# Changing a nanobody against a BON domain-containing protein

The target is a BON domain-containing protein from a Chloroflexota bacterium, and the sequence shown may be a single domain of it. The binding site spans a helix, a neighbouring strand and nearby loops.

Target sequence: MTMTNETVYVPTDEDILESLHTLVRSHDQVRLSRSYFTYTVVSGVVKLVGNVKTPIVRRAFKDGVLQLAGVSAVDDTELYDDETILWAVGKVLPFGIRARLNHGAVALSGALPAGASAEEIVANVGEIPGVRLVTFN

Starting nanobody (VHH): QVQLVESGGGLVQPGGRLRLSCAASGFTFSDGSYQWYRQSPGTERELVAAIYRLGGDTDYGDSVKGRFTISRDNAKTTVYLEMNSLKPEDTATYYCSAFVDGEFYWGRGTQVTVSS

Here is the predicted structure of the unmutated complex.
């Protein structure tokens, strides 16, 4: 096998970042969440951090990133979506309290049941991974 | 105006089967994602199953994987929970919920009792 001094084209982390910017710009549903997530690239591994709206968008984002030249892995363990966050909210939300979710911002409303503490509910919801903000009223 | 009404609960022997239904009204059914939760007295509420709005993707709690199936029928505006190989540990009140246009709504629950 003969190798010249020509660089075998292997995308750098900066090349991968440029491809990521293009991917995000070209995917409408991912782009709509752009201000709620970030990404970094280290040695071909892409880390996605933040919030998108749905699990389908989250999977499409991960899958699209995995297809980019030079990407060896995607770490999406800190990428969240509102529907998955909702599952955890449902575990701690007292009956009669409603929740509205938008990119990890959780707005709670409704009448507190007897013996319930608004502060405790807000704290419990605020500890859920992917929740960025909790308000009541 | 949003209503979720569960039915199909009852008493069943271990190893038995039940099908829960959740009739939904007051919103466009196909816009919602749906969940089943359960709770026994003195225990924490747990997620049993979820079905997403798009694609029909599902997810399940670890204790019910392989035994329970969530589904929906858009024409009947109804969510189902098929429960197979029931165990005494499945005894609980089962609640349907919906997530529609960013808002979460509860049903009122139906009792399932698994006893020999």
């Amino acid at each position: 096998m003969t190798m010249t001094n020509e660089t075998v084209y292997v995308p750098t982390d900066e090349d991968i970042l440029e491809s990521l910017h293009t991917l995000v710009r070209s995917h409408d549903q991912v782009r709509l969440s752009r201000s709620y997530f970030t990404y970094t690239v280290v040695s071909g591994v892409v880390k996605l951090v933040g919030n998108v709206k749905t699990p389908i968008v989250r999977r499409a984002f991960k899958d699209g990133v995995l297809q980019l030249a030079g990407v060896s892995a995607v770490d999406d363990t800190e990428l969240y979506d509102d529907e998955t966050i909702l599952w955890a909210v449902g575990k701690v939300l007292p009956f009669g309290i409603r929740a509205r979710l938008n990119h990890g911002a959780v707005a709670l409303s409704g009448a507190l049941p007897a013996g319930a503490s608004a502060e405790e509910i807000v704290a419990n919801v605020g500890e859920i991974p992917g929740v960025r903000l909790v308000t009541f009223n | 105006q949003v209503q979720l009404v569960e039915s199909g609960g009852g008493l069943v022997q271990p190893g038995g089967r039940l099908r829960l239904s959740c009739a939904a009204s007051g919103f466009t059914f196909s816009d919602g994602s749906y969940q089943w939760y359960r709770q026994s007295p003195g225990t924490e509420r747990e997620l049993v199953a979820a079905i997403y709005r798009l694609g029909g993707d599902t997810d399940y709690g670890d204790s019910v994987k392989g035994r329970f199936t969530i589904s929906r029928d858009n024409a009947k505006t109804t969510v189902y929970l098929e429960m197979n190989s029931l165990k005494p540990e499945d005894t609980a009140t089962y609640y349907c919920s919906a997530f529609v246009d960013g808002e979460f709504y509860w049903g009122r629950g139906t009792q399932v009792t698994v006893s020999s």

All structures and binding outcomes here are computed predictions, not experimental results. Numbering runs sequentially along each chain instead of following an antibody scheme, and residues belong to the binder unless identified as the target's. Each step modifies the parent sequence, meaning the best design so far.

## Step 1: Ala50Pro and Glu103Asp

Problem: Is the variant with Ala50Pro and Glu103Asp worth pursuing?

Solution: Yes, it is predicted to bind better and becomes the parent sequence. In CDR2, Pro50 rests against target Trp87, as alanine does. In CDR3, the shorter Asp103 keeps the salt bridge to target Arg100. Elsewhere, Ser33 gains a hydrogen bond to target Glu83, while Asp57 loses its salt bridge to target Arg59. These contacts single out neither change.

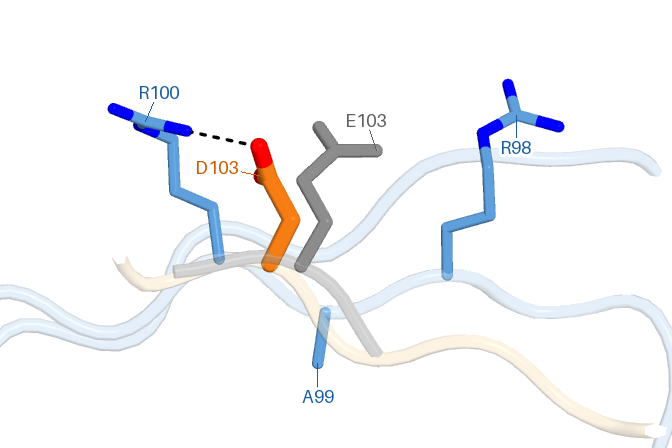
Glu103Asp beside target Arg98, Ala99 and Arg100, with the old side chain gray, the new one orange and the target blue. Dashes in these pictures mark polar contacts in a single prediction; the text goes by what most predictions agree on, which may be fewer bonds.

## Step 2: Phe99Ile and Gly102Thr

Problem: Would Phe99Ile with Gly102Thr hurt binding?

Solution: No, this CDR3 pair is predicted to help greatly and is carried forward. Phe99 touches target Asp82, Glu83, Leu86 and Leu101, whereas Ile99 meets target Leu86 and Trp87, plausibly a better setting for a nonpolar side chain. Thr102 preserves the backbone hydrogen bond with target Leu101, and Arg53 gains a salt bridge to target Glu83. Either change could drive the improvement.

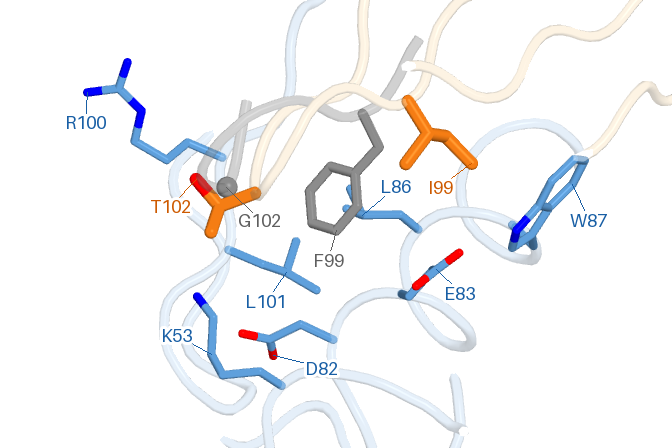
Phe99Ile and Gly102Thr among target Asp82, Glu83, Leu86, Trp87 and Leu101.

## Step 3: Ile51Glu and Leu54Trp

Problem: Which binds more strongly, the parent sequence or its variant with Ile51Glu and Leu54Trp?

Solution: The parent, by a wide predicted margin. In CDR2, Trp54 extends leucine's contact with target Ile56 to target Pro55 and Arg59, while Glu51 loses isoleucine's faint touch on target Trp87. The Arg53 salt bridge disappears. Added bulk or charge may disturb the loop.

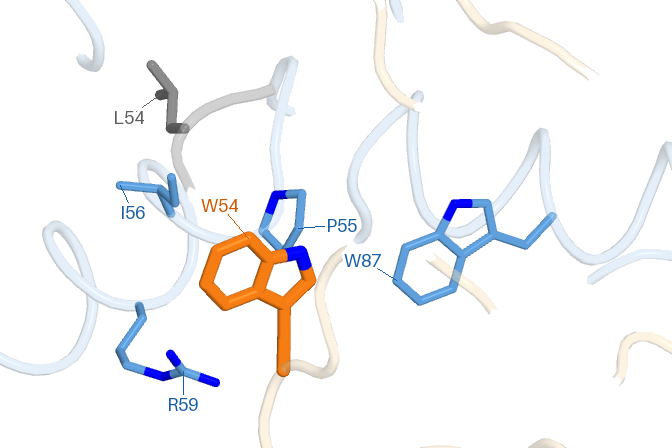
Leu54Trp near target Pro55, Ile56 and Arg59, with the old binder overlaid on the new pose.

## Step 4: Phe104Met

Problem: Is there any binding penalty from Phe104Met?

Solution: Yes, a large one is predicted. In CDR3, Phe104 lies against target Val89, Gly90 and Leu93, and its backbone hydrogen-bonds to target Ala99. Methionine reaches target Leu86 and Gly90 but loses that bond. A flat ring may fit better over the helix surface that glycine leaves open.

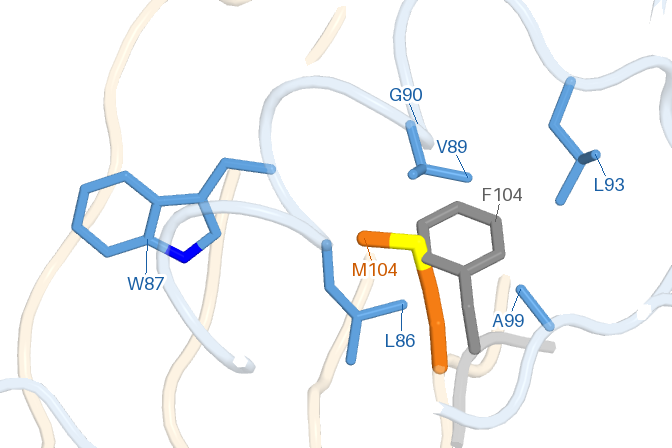
Phe104Met beside target Leu86, Val89, Gly90, Leu93 and Ala99.

## Step 5: Phe104Ile

Problem: What would you expect from Phe104Ile?

Solution: Expect much weaker binding. The variant cannot be placed reliably on the target, so its contacts are unknown. As with methionine, hydrophobicity alone seems unable to replace the ring in this parent.

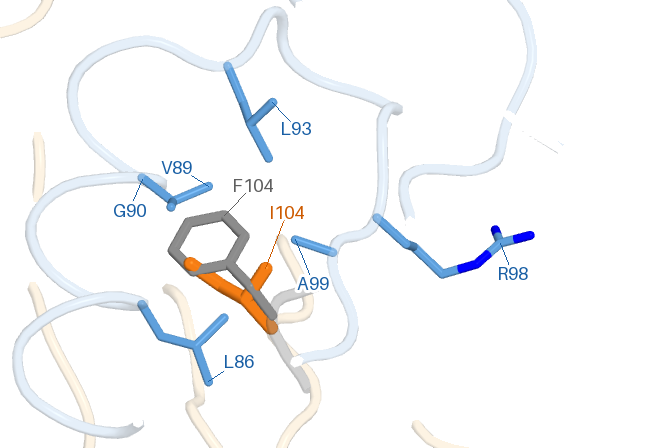
Phe104Ile with target Val89, Gly90, Leu93 and Ala99.

## Step 6: Arg53Trp and Phe104Asp

Problem: True or false: Arg53Trp with Phe104Asp weakens binding.

Solution: True, predicted binding falls sharply, and no dependable arrangement of the complex emerges. Tryptophan in CDR2 cannot reproduce arginine's salt bridge to target Glu83, and aspartate would bring charge to a nonpolar patch. Both may contribute.

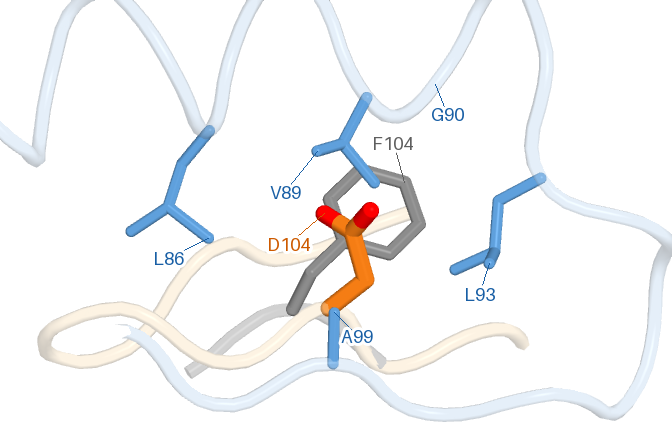
Phe104Asp overlaid on the earlier design's pose, near target Val89, Gly90 and Leu93.

## Step 7: Gln35Arg and Phe104Ser

Problem: Is Gln35Arg with Phe104Ser worth pursuing?

Solution: No, modelled binding is far worse, and the binder's placement is uncertain. Serine is too small to cover the ring's patch, while arginine adds length and charge where Gln35 in CDR1 meets target Trp87. Their effects cannot be separated.

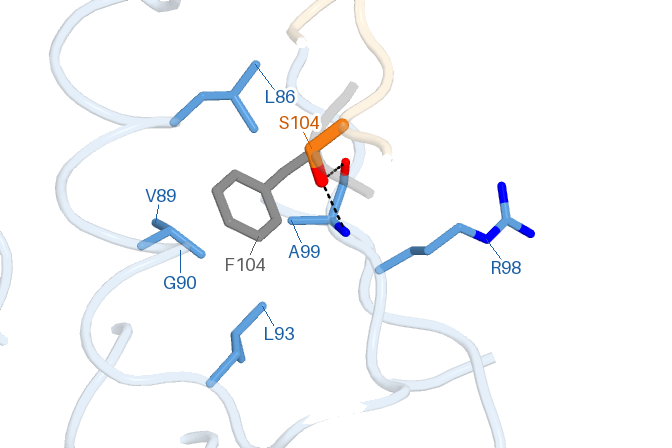
Phe104Ser with target Val89, Gly90, Leu93 and Ala99.

## Step 8: Arg53Phe and Phe104Asp

Problem: Would Arg53Phe with Phe104Asp hurt how the nanobody sticks?

Solution: Yes, it is predicted to hurt badly. There is again no trustworthy pose to inspect. The pair removes the same positive charge and ring as step 6, and a smaller aromatic at position 53 offers no rescue.

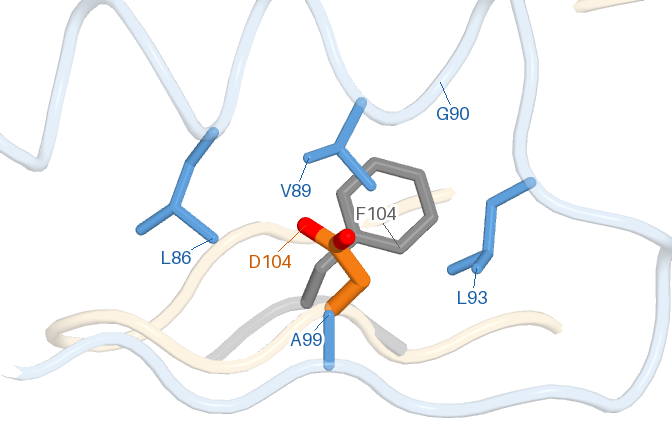
Phe104Asp superimposed on the earlier design's pose, beside target Leu86, Gly90 and Leu93.

## Step 9: Ile99Trp

Problem: Rank Ile99Trp against the parent sequence: which binds more strongly?

Solution: The parent is predicted to be far stronger. Tryptophan keeps contact with target Leu86 but trades target Trp87 for target Asp82 and Leu101, resembling the earlier phenylalanine. Arg53 also loses its salt bridge. A bulky aromatic here probably shifts how the binder sits.

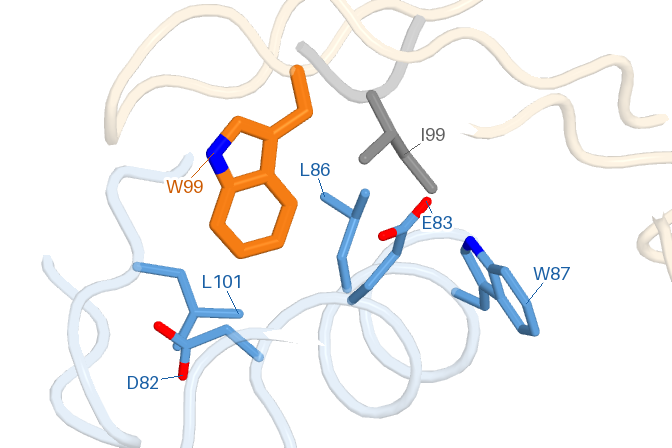
Ile99Trp among target Asp82, Leu86, Trp87 and Leu101.

## Step 10: Asp103Glu and Phe104Gln

Problem: Is there any binding penalty from Asp103Glu with Phe104Gln?

Solution: Yes, the computed penalty is large. Glu103 pairs with target Arg98 as well as Arg100, but Gln104 only grazes target Leu86, Gly90 and Ala99, without the backbone hydrogen bond. The added charge pairing apparently cannot offset what is lost at position 104.

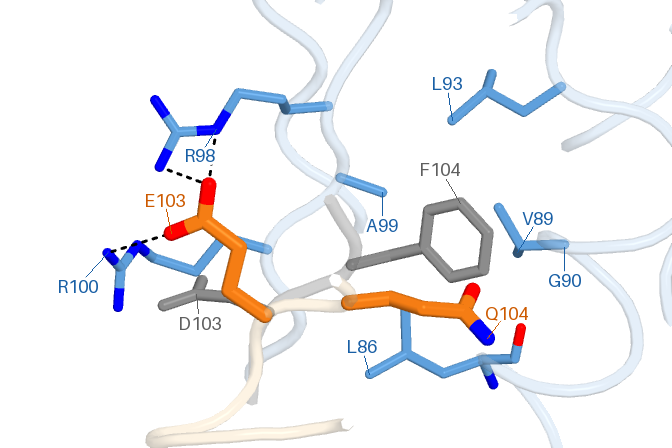
Asp103Glu and Phe104Gln near target Gly90, Arg98, Ala99 and Arg100.

## Step 11: Tyr52Phe

Problem: What would you expect from Tyr52Phe?

Solution: Expect weaker binding. Either ring at this CDR2 position leans on target Trp87, so the contacts do not explain the cost of removing the hydroxyl.

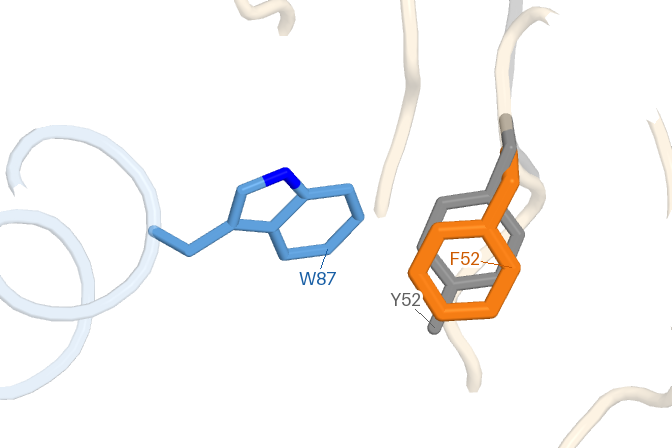
Tyr52Phe beside target Trp87.

## Step 12: Thr102Phe

Problem: True or false: Thr102Phe makes a weaker binder.

Solution: False, predicted binding strengthens, and this variant becomes the parent sequence. Phe102 retains the backbone bond to target Leu101 and adds packing against target Lys53, Thr54 and Asp82. The ring likely helps by covering surface that threonine cannot reach. Gln35 also gains a hydrogen bond to the backbone of target Trp87, and Asp103 a salt bridge to target Arg98.

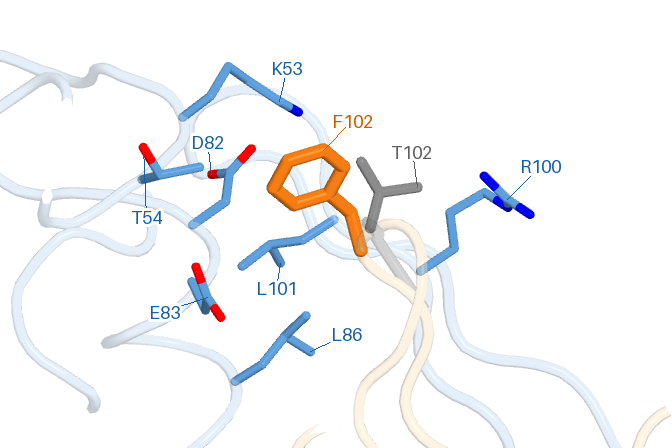
Thr102Phe with target Lys53, Thr54, Asp82 and Leu101.

## Step 13: Tyr34Gly

Problem: Is the Tyr34Gly variant worth pursuing?

Solution: No, it is predicted to bind far worse. Tyr34 in CDR1 only brushes target Trp87, and glycine makes no lasting contact. Yet the Gln35 hydrogen bond and Arg53 salt bridge both vanish, suggesting that tyrosine supports the shape of the binding face.

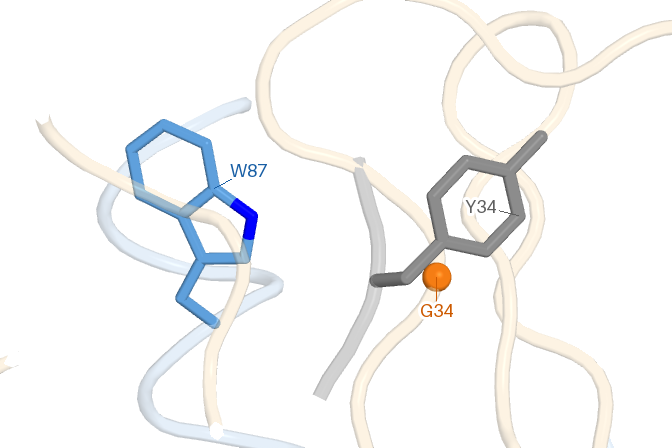
Tyr34Gly near target Trp87.

## Step 14: Tyr52Ser and Phe102Lys

Problem: Would Tyr52Ser with Phe102Lys hurt binding?

Solution: Yes, it is predicted to hurt. Ser52 loses tyrosine's contact with target Trp87. Lys102 keeps the backbone bond but leaves the ring's patch to lie along target Arg100 and Asn102. Lost aromatic packing at either position could account for the decline.

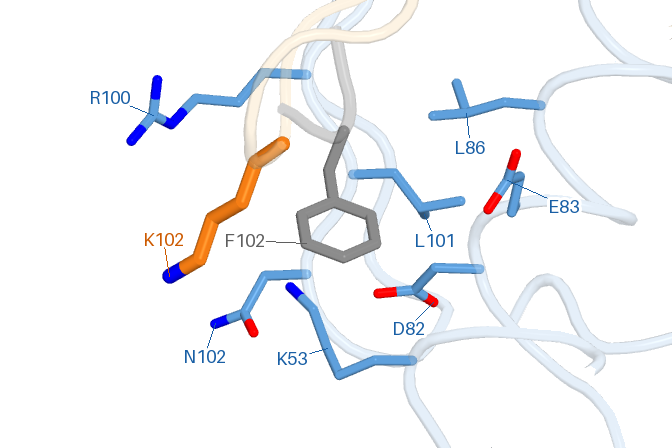
Phe102Lys among target Lys53, Arg100, Leu101 and Asn102.

## Step 15: Ser33Tyr and Phe102Glu

Problem: Rank Ser33Tyr with Phe102Glu against the parent sequence: which binds more strongly?

Solution: The parent is far stronger in the prediction. Tyr33 in CDR1 keeps serine's contact with target Trp87 and adds target Glu83. Glu102 retains the backbone bond and forms a salt bridge with target Lys53, but sits near the negative target Asp82. Repulsion, lost ring packing or crowding by Tyr33 could each play a part.

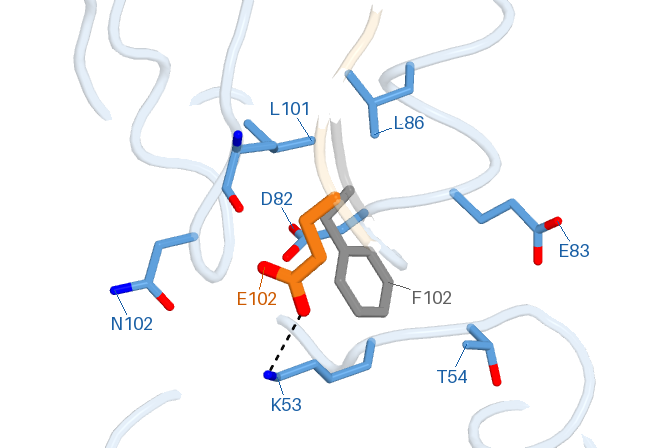
Phe102Glu beside target Lys53, Thr54, Asp82 and Leu101.

## Step 16: Asp103Glu and Phe104Gln

Problem: Is there any penalty from Asp103Glu with Phe104Gln in the current parent sequence?

Solution: Predicted binding stays about the same, so the parent is retained. Glu103 keeps the salt bridge to target Arg98 but only packs against target Arg100. Gln104 loses the ring's packing yet, unlike in step 10, holds the backbone bond to target Ala99. The two parents differ only at position 102, so Phe102 may steady CDR3 enough to tolerate the pair.

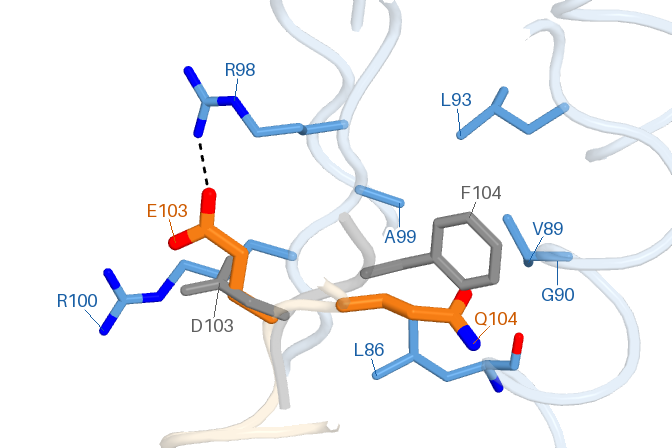
Asp103Glu and Phe104Gln with target Leu93, Arg98, Ala99 and Arg100.

## What the predictions favor

The best design comes from step 12 and is predicted to bind far better than the start. It carries Ala50Pro, Phe99Ile, Gly102Phe and Glu103Asp.

Final sequence: QVQLVESGGGLVQPGGRLRLSCAASGFTFSDGSYQWYRQSPGTERELVAPIYRLGGDTDYGDSVKGRFTISRDNAKTTVYLEMNSLKPEDTATYYCSAIVDFDFYWGRGTQVTVSS

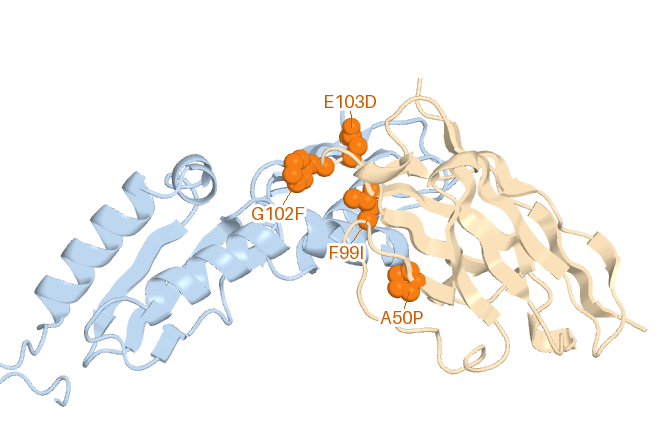
The final complex, with the target pale blue, the binder pale orange and side chains that differ from the start as orange spheres.

The predictions favor a CDR3 whose backbone pairs with target Ala99 and Leu101. Along it, they prefer compact, nonpolar Ile99 against the helix, an aromatic ring at 102, an acid at 103 facing target Arg98 and Arg100, and Phe104 over target Gly90.

Target Trp87 is surrounded by Ser33, Gln35, Pro50, Tyr52 and Ile99, while positive Arg53 complements target Glu83. Framework residues Tyr37, Arg45 and Trp106, never varied here, contact the stretch from target Gly90 to Gly96.

The predictions argue against a bulky aromatic at 99, glycine at 34 and replacing Tyr52. Charge at 51 or 102 and aromatics at 33, 53 or 54 also look unfavorable, though they appear only in paired changes. Phe104 is safest kept: every variant replacing it fares poorly with Thr102, and the one tried alongside Phe102 brings no predicted gain.